The target was a bacterial PH domain-containing protein: MAKLDLREGEELIEQAAVSHVKKVLIMPQANPGNLFVTNQRVVFRPTQGRPSSQFEYELSDLRSFSVGMASTITLHTKSGEEHKITGMFNKKLISALEKAGLAQE

The starting nanobody, numbered sequentially like the target rather than by an antibody scheme, was: QLQLVESGGGLVQAGGSMRLSCAASRNIEFSLVGWHRQAPGKQRELVAKILPGLINYADSVKGRFTISRDNTKNTVYLQMNSLKVEDTAVYYCAAPDIYEEAEYWGQGTQVTVSS

Modelled complex:
């Protein structure tokens, strides 16, 4: 199981096996990996696909999330970026994002 | 507009196999296509989904069900093996745009697994 080295005072709220879907021209490309939600940040570490699909955001840099069909979540950053995450996750990941303080749009 | 038509459902004995088809009225190669099911008195649940580079299954069907796509026929399949009575449901295919455009659903096909 993949691990995230936690900082002092950081607690893991949820880890989920998901895919970060990035659009390459008109084609969506899925990048499997792990999403980590902590009390300080949201981190995606790919296990397959493009290394550039990784991201890490302090919670203070995130604005909100939205939930789409077929177990899809979109993270909305304060800078206006969007990261589409999909998997077979249900209430646990959504609850973790809410616990971390992100508003659901 | 996109039309989706499911077919292949019916009555099958427990332990048997069945293949469902989801025929689309146009190309769905870049769509996130999913099979959902709804058993009597239960909420609709995602069973399997497919996108280029991505195939996911619900834990309850992993190892027994296989989703696949034939882009020359604009069709997505769900091969169901080792069927259980618990798999009895109406099965729906859906093609939501992952970028939150329109959602398209089929009418559903009944699968009944008898013991």
């Amino acid at each position: 199981m993949a691990k995230l080295d936690l900082r002092e005072g950081e607690e893991l709220i949820e880890q989920a096996a998901v895919s970060h879907v990035k659009k390459v021209l008109i084609m969506p490309q899925a990048n499997p990996g792990n999403l980590f939600v902590t009390n300080q940040r949201v981190v995606f570490r790919p296990t397959q696909g493009r290394p550039s699909s990784q991201f890490e955001y302090e919670l203070s840099d995130l604005r909100s999330f939205s939930v789409g069909m077929a177990s899809t979540i979109t993270l909305h950053t304060k800078s206006g970026e969007e990261h589409k995450i999909t998997g077979m996750f249900n209430k646990k990941l959504i609850s973790a994002l809410e616990k971390a303080g992100l508003a659901q749009e | 507009q996109l039309q989706l038509v499911e077919s292949g459902g019916g009555l099958v004995q427990a332990g048997g196999s069945m293949r469902l088809s989801c025929a689309a009225s146009r190309n769905i190669e870049f769509s996130l296509v999913g099979w959902h099911r709804q058993a009597p008195g239960k909420q609709r649940e995602l069973v399997a989904k497919i996108l280029p580079g991505l195939i996911n299954y619900a834990d309850s069907v992993k190892g027994r069900f296989t989703i696949s796509r034939d882009n020359t026929k604009n069709t997505v399949y769900l091969q169901m093996n080792s069927l259980k009575v618990e798999d009895t449901a109406v099965y729906y295919c859906a093609a939501p745009d992952i970028y939150e455009e329109a959602e398209y659903w089929g009418q559903g096909t009944q699968v009944t697994v008898s013991s």

None of these binders was made or assayed, and all structures and effects on binding are predictions.

## Design 1: N56F

In the starting nanobody, which served as the first reference, N56 of CDR2 rested against target M88. The mutation N56F was predicted to be deleterious. No reliable binding pose emerged, so the new contacts were unknown, but a rigid aromatic ring may have fitted poorly beside the methionine.

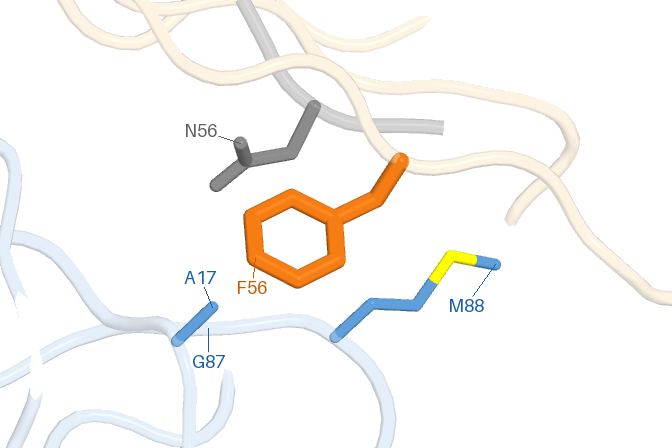
Binder N56F near target A17, G87 and M88, with the old side chain in gray, the new one in orange and target residues in blue. In every panel, a dashed line is a polar contact in that particular model; the discussion ignores those that don't recur across predictions.

## Design 2: N56M

N56M replaced the same neighbor of target M88 with a flexible, nonpolar side chain. This design came out behind the reference in the prediction and could not be placed with confidence. Added hydrophobicity at position 56 was evidently not enough in this background.

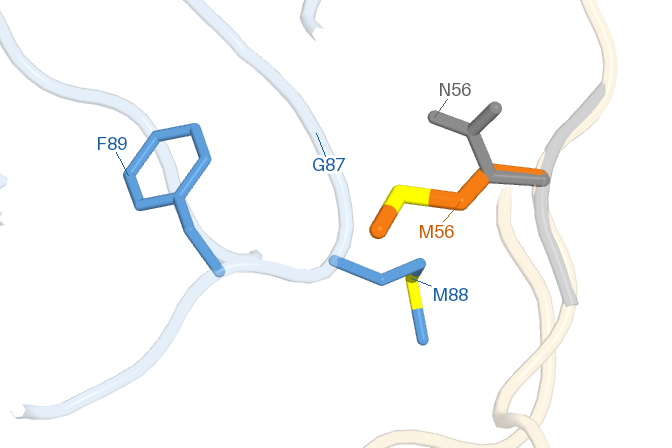
Binder N56M, overlaid on the reference pose beside target G87, M88 and F89.

## Design 3: P52M, G53I and Y57L

P52M, G53I and Y57L altered CDR2 residues that only grazed the target: P52 at target P28 and A30, G53 at A30, and Y57 at M88. Together they were expected to reduce affinity. The pose was uncertain, though replacing both a proline and a glycine could have changed the shape of the loop.

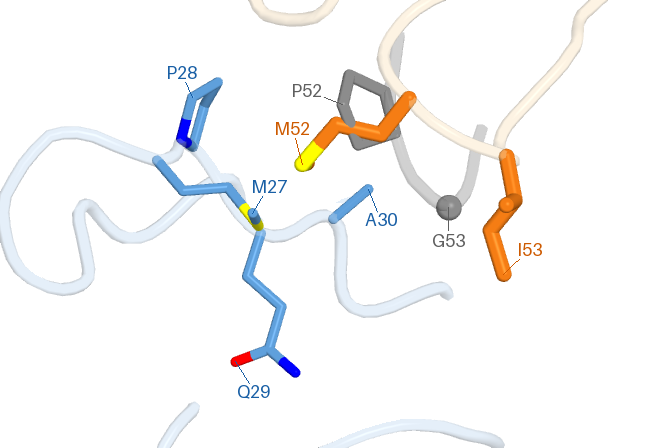
Binder P52M and G53I, overlaid on the reference pose along target M27 to A30.

## Design 4: K49G, G53S and E100D

K49G and G53S in CDR2 were combined with E100D in CDR3. Binder K49 had lain against target A70 and G87, hydrogen-bonding to their backbones and to T86, whereas G53 merely brushed target A30 and E100 had no steady partner. The design was inferior by the score. No dependable pose was found; loss of the lysine's hydrogen bonds was a plausible cause, although K49G was never examined alone.

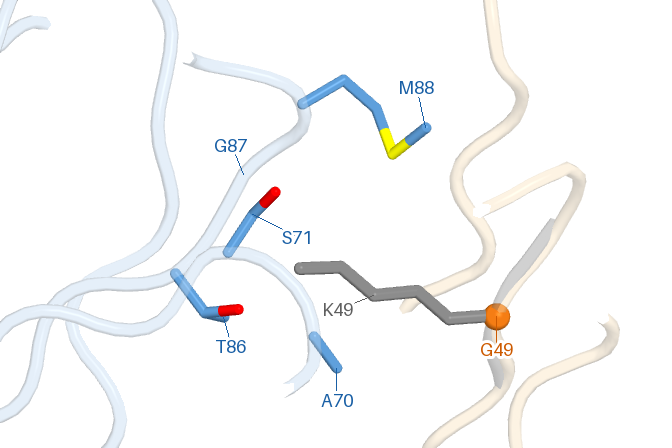
Binder K49G, superimposed on the reference pose near target A70, T86 and G87.

## Design 5: Y99A

Y99A removed a CDR3 ring that had leaned on target K23 and K84. The prediction put this variant behind the reference and left its contacts unresolved. Alanine may have given up the packing against the lysines while offering nothing to their charges.

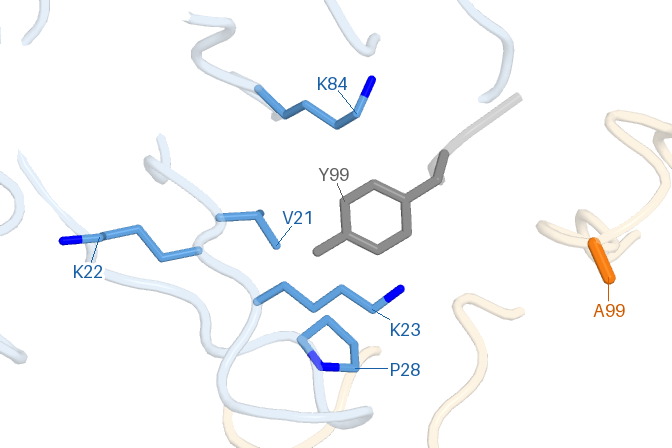
Binder Y99A, overlaid on the reference pose near target V21, K23 and K84.

## Design 6: P52L, Y99D and E103D

This design carried P52L in CDR2 with Y99D and E103D in CDR3. In the reference, P52 had skimmed target P28 and A30, Y99 had met target K23 and K84, and E103 had lain against target M69. The combination was predicted to be deleterious. With no trustworthy model of the complex, the loss could not be traced to any one mutation.

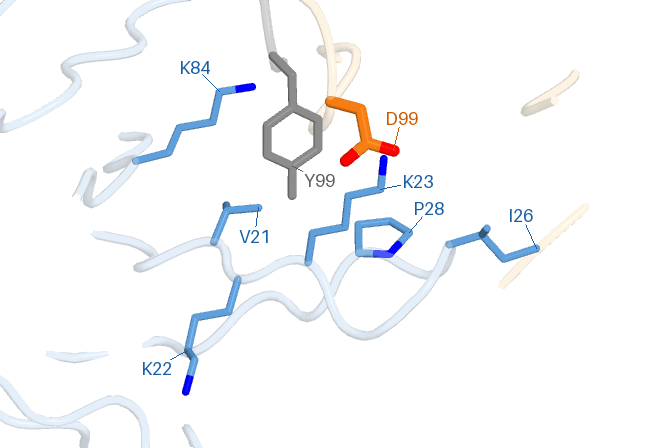
Binder Y99D among target residues including V21, K23 and K84.

## Design 7: L32F, A94S and E100G

L32F enlarged a CDR1 residue in contact with target A70. It came with two CDR3 mutations: A94S, at the fringe of target M69, and E100G, at a position without a lasting contact. Reduced affinity was predicted. The binding geometry remained unsettled, so crowding by phenylalanine and a loosened CDR3 were only possibilities.

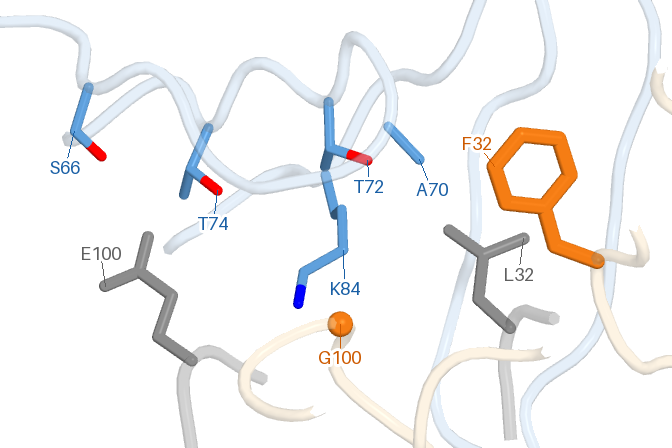
Binder L32F and E100G, shown with target residues including A70, T72 and K84.

## Design 8: P52L, N56S and E100T

P52L and N56S changed CDR2 where it lightly met target P28 and A30 and rested on target M88, while E100T changed a CDR3 residue with no regular partner. By the score, the result was inferior to the reference. It yielded no convincing pose, and contacts could not explain the decline.

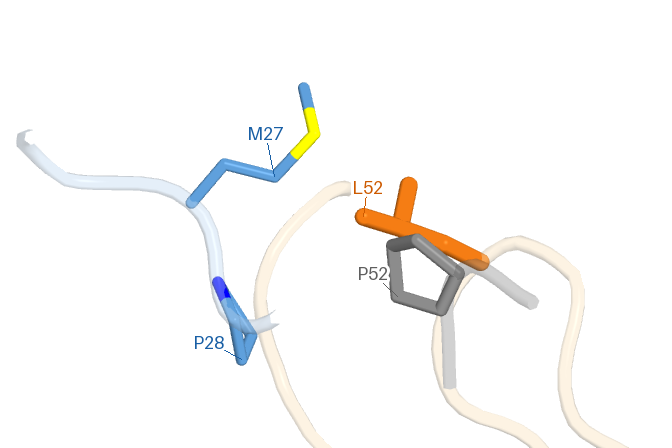
Binder P52L, superimposed on the reference pose beside target M27 and P28.

## Design 9: Y99D

Y99D alone exchanged the CDR3 tyrosine lying against target K23 and K84 for a small acidic residue. The mutation was predicted to be beneficial, and this design became the reference.

D99 itself held no steady contact. Elsewhere, binder P52 settled onto target P28, A94 packed against target M69, and E103 gained a hydrogen bond to the M69 backbone, while binder I98 lost its contact with target V21. A negative charge near the lysines may have favored a small shift of the whole binder, which would explain why alanine did not do the same. In design 6, the accompanying mutations had apparently outweighed this benefit.

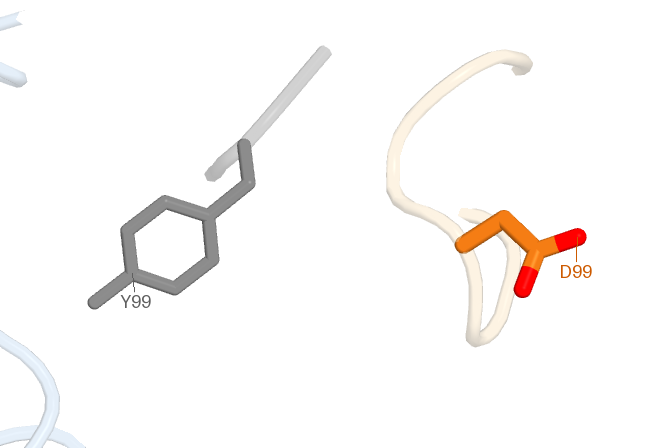
Binder Y99D, with the old binder laid onto the new pose and no target residue close enough to draw.

## Design 10: G53D

G53D placed a carboxylate on the CDR2 glycine that just reached target A30. The design came out far behind the new reference in the prediction, with no credible pose. Position 53 may require a backbone conformation or a close approach that only glycine allows, consistent with the mixed designs carrying isoleucine or serine there.

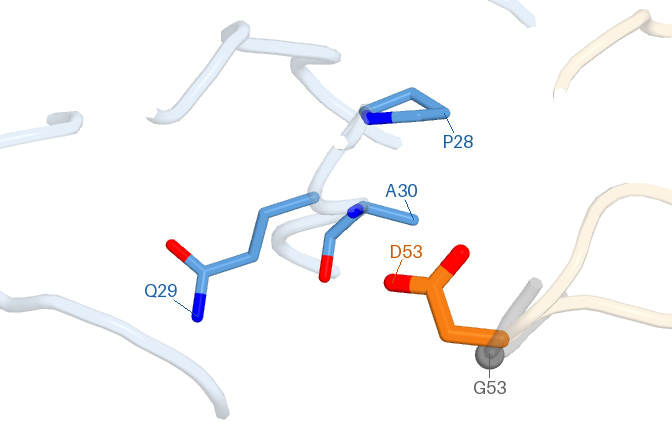
Binder G53D, overlaid on the reference pose near target P28, Q29 and A30.

## Design 11: F30L

F30 of CDR1 covered target I26, M27 and P28 in the reference. Replacing it through F30L was expected to reduce affinity. The leucine's contacts could not be established, but it probably covered this nonpolar stretch less fully than the broad ring had.

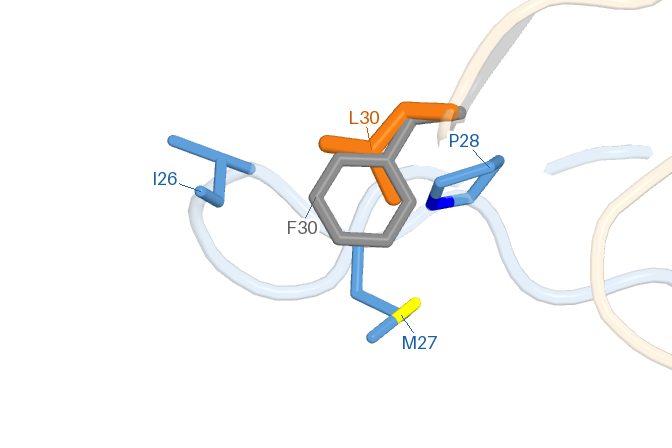
Binder F30L, superimposed on the reference pose against target I26, M27 and P28.

## Design 12: E100T

In the reference carrying D99, E100 of CDR3 formed a salt bridge with target K84. E100T, which substituted a short, uncharged side chain, proved inferior by the score. Although the variant's placement was uncertain, loss of that charge pair offered a likely explanation.

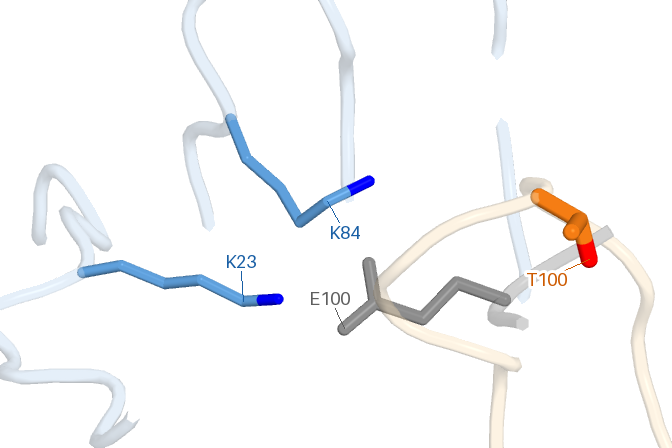
Binder E100T with target K23 and K84.

## Design 13: L51D, L54Y and P96D

L51D and L54Y in CDR2 were joined by P96D in CDR3. All three original residues had made nonpolar contacts: L51 with target V21 and P28, L54 with target A30, and P96 with target M69. The set was predicted to be strongly deleterious, and no well-defined complex resulted. Burying carboxylates against hydrophobic groups is costly, which made the aspartates the likelier culprits, but the three effects were not separated.

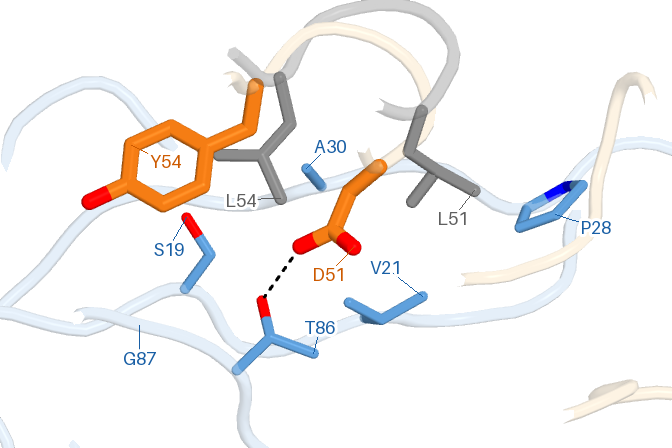
Binder L54Y and L51D, shown with target residues including V21, P28 and A30.

## Design 14: P52L, P96A and E103D

P52L replaced the CDR2 proline that now sat on target M27 and P28. P96A and E103D altered two CDR3 residues touching target M69, with E103 also hydrogen-bonded to its backbone. This design fell behind the reference in the prediction and lacked a reliable pose. Every design that replaced P52 had lost ground, suggesting that the proline helped shape CDR2, though it was never mutated alone.

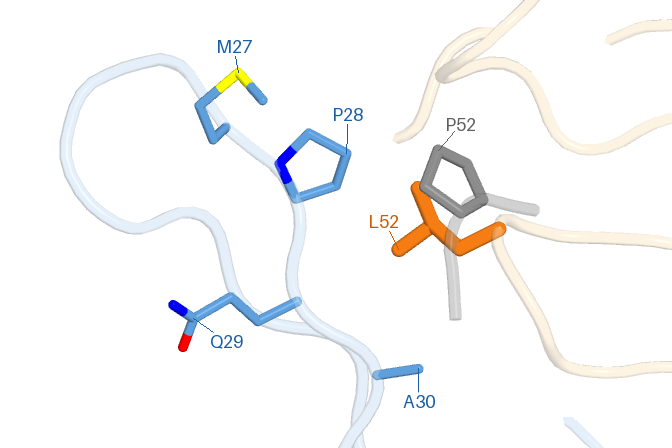
Binder P52L beside target M27, P28, Q29 and A30.

## Design 15: N56M, P96A and E103D

The same CDR3 mutations beside target M69, P96A and E103D, were next combined with N56M at the CDR2 contact with target M88. The trio was expected to enhance affinity, and all three were carried into the new reference.

Binder M56 reached target G87 as well as M88. A96 and D103 stayed against target M69, and D103 kept the backbone hydrogen bond. In addition, framework H36 met target M69, and binder I98 packed against target V21 and K84. Because N56M alone had been unfavorable in the starting nanobody, any benefit from it presumably depended on D99 or on the smaller CDR3 side chains letting the binder settle differently. No single mutation could be credited.

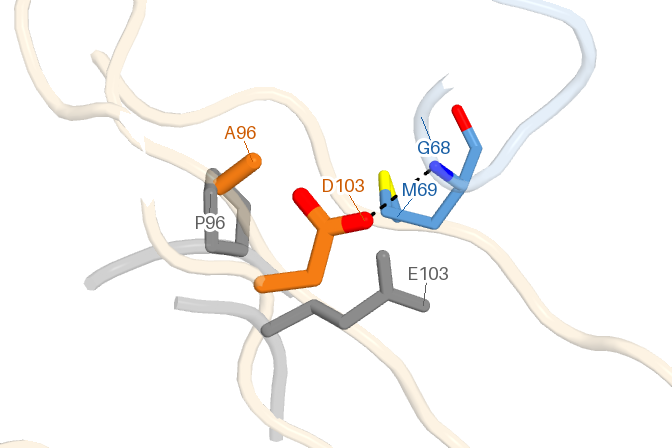
Binder E103D and P96A beside target G68 and M69.

## Design 16: D103E

D103E restored glutamate at the CDR3 position where aspartate had touched target M69 and hydrogen-bonded to its backbone. The design was superior by the score and replaced the reference. E103 kept both interactions and also lay against target G68, so its extra methylene probably gave a better reach along this strand. The gain in design 15 thus seemed to have come despite E103D.

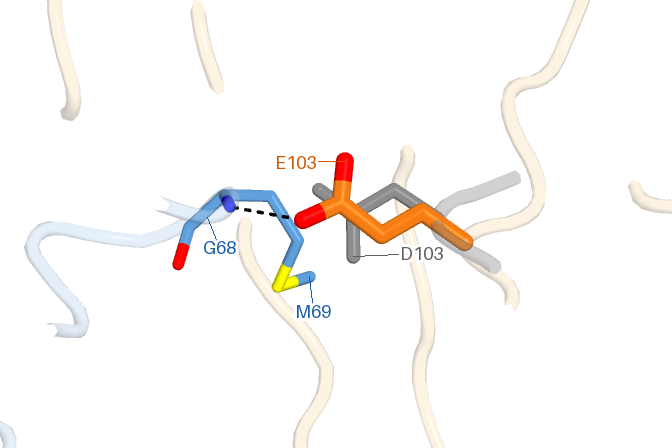
Binder D103E beside target G68 and M69.

## What the predictions favor

Design 16 was the best overall, far ahead of the start in the prediction, with an interface modelled at moderate confidence. It carried N56M, P96A and Y99D: QLQLVESGGGLVQAGGSMRLSCAASRNIEFSLVGWHRQAPGKQRELVAKILPGLIMYADSVKGRFTISRDNTKNTVYLQMNSLKVEDTAVYYCAAADIDEEAEYWGQGTQVTVSS

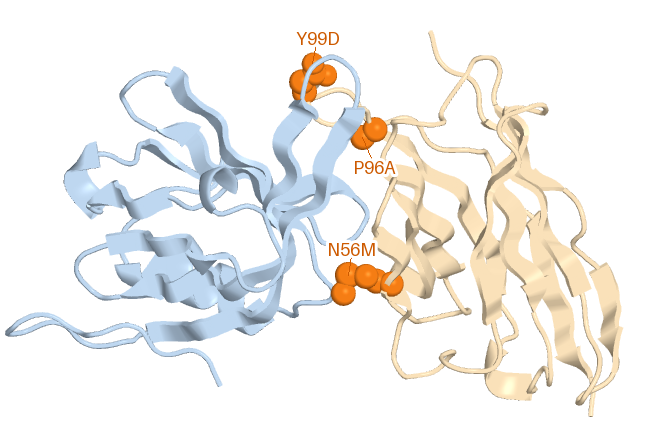
The final complex, with the target in pale blue, the binder in pale orange and the side chains from N56M, P96A and Y99D as orange spheres.

The predictions favored a binder that enclosed target M69 and A70. Binder L32, H36, L46, A94, A96, E103 and W105 shared this task, with small nonpolar side chains at 94 and 96 and glutamate preferred to aspartate at 103. Hydrogen bonds to the target backbone accompanied the packing, from binder K49 to A70 and G87, from H36 to A70, and from E103 to M69. Nearby, flexible M56 covered target G87 and M88, although it was favored only alongside other mutations.

A second nonpolar surface, comprising target V21, I26, M27, P28 and A30, was best matched by aromatic F30, aliphatic L51 and L54, and an intact P52 and G53. Target K23 and K84 appeared to suit an acidic CDR3. In the final model, binder D99 formed a salt bridge with K23 and I98 packed against K84 and V21, while the earlier pairing of E100 with K84 was no longer evident. Binder E101 lay close to the like-charged target E82, a possible liability that went unexamined.

The predictions argued most directly against aspartate at 53, leucine in place of F30, phenylalanine at 56, alanine at 99 and removal of the charge at 100. Combined mutations also cautioned, less conclusively, against losing K49 or P52 and against putting charges at the nonpolar contacts made by positions 51 and 96.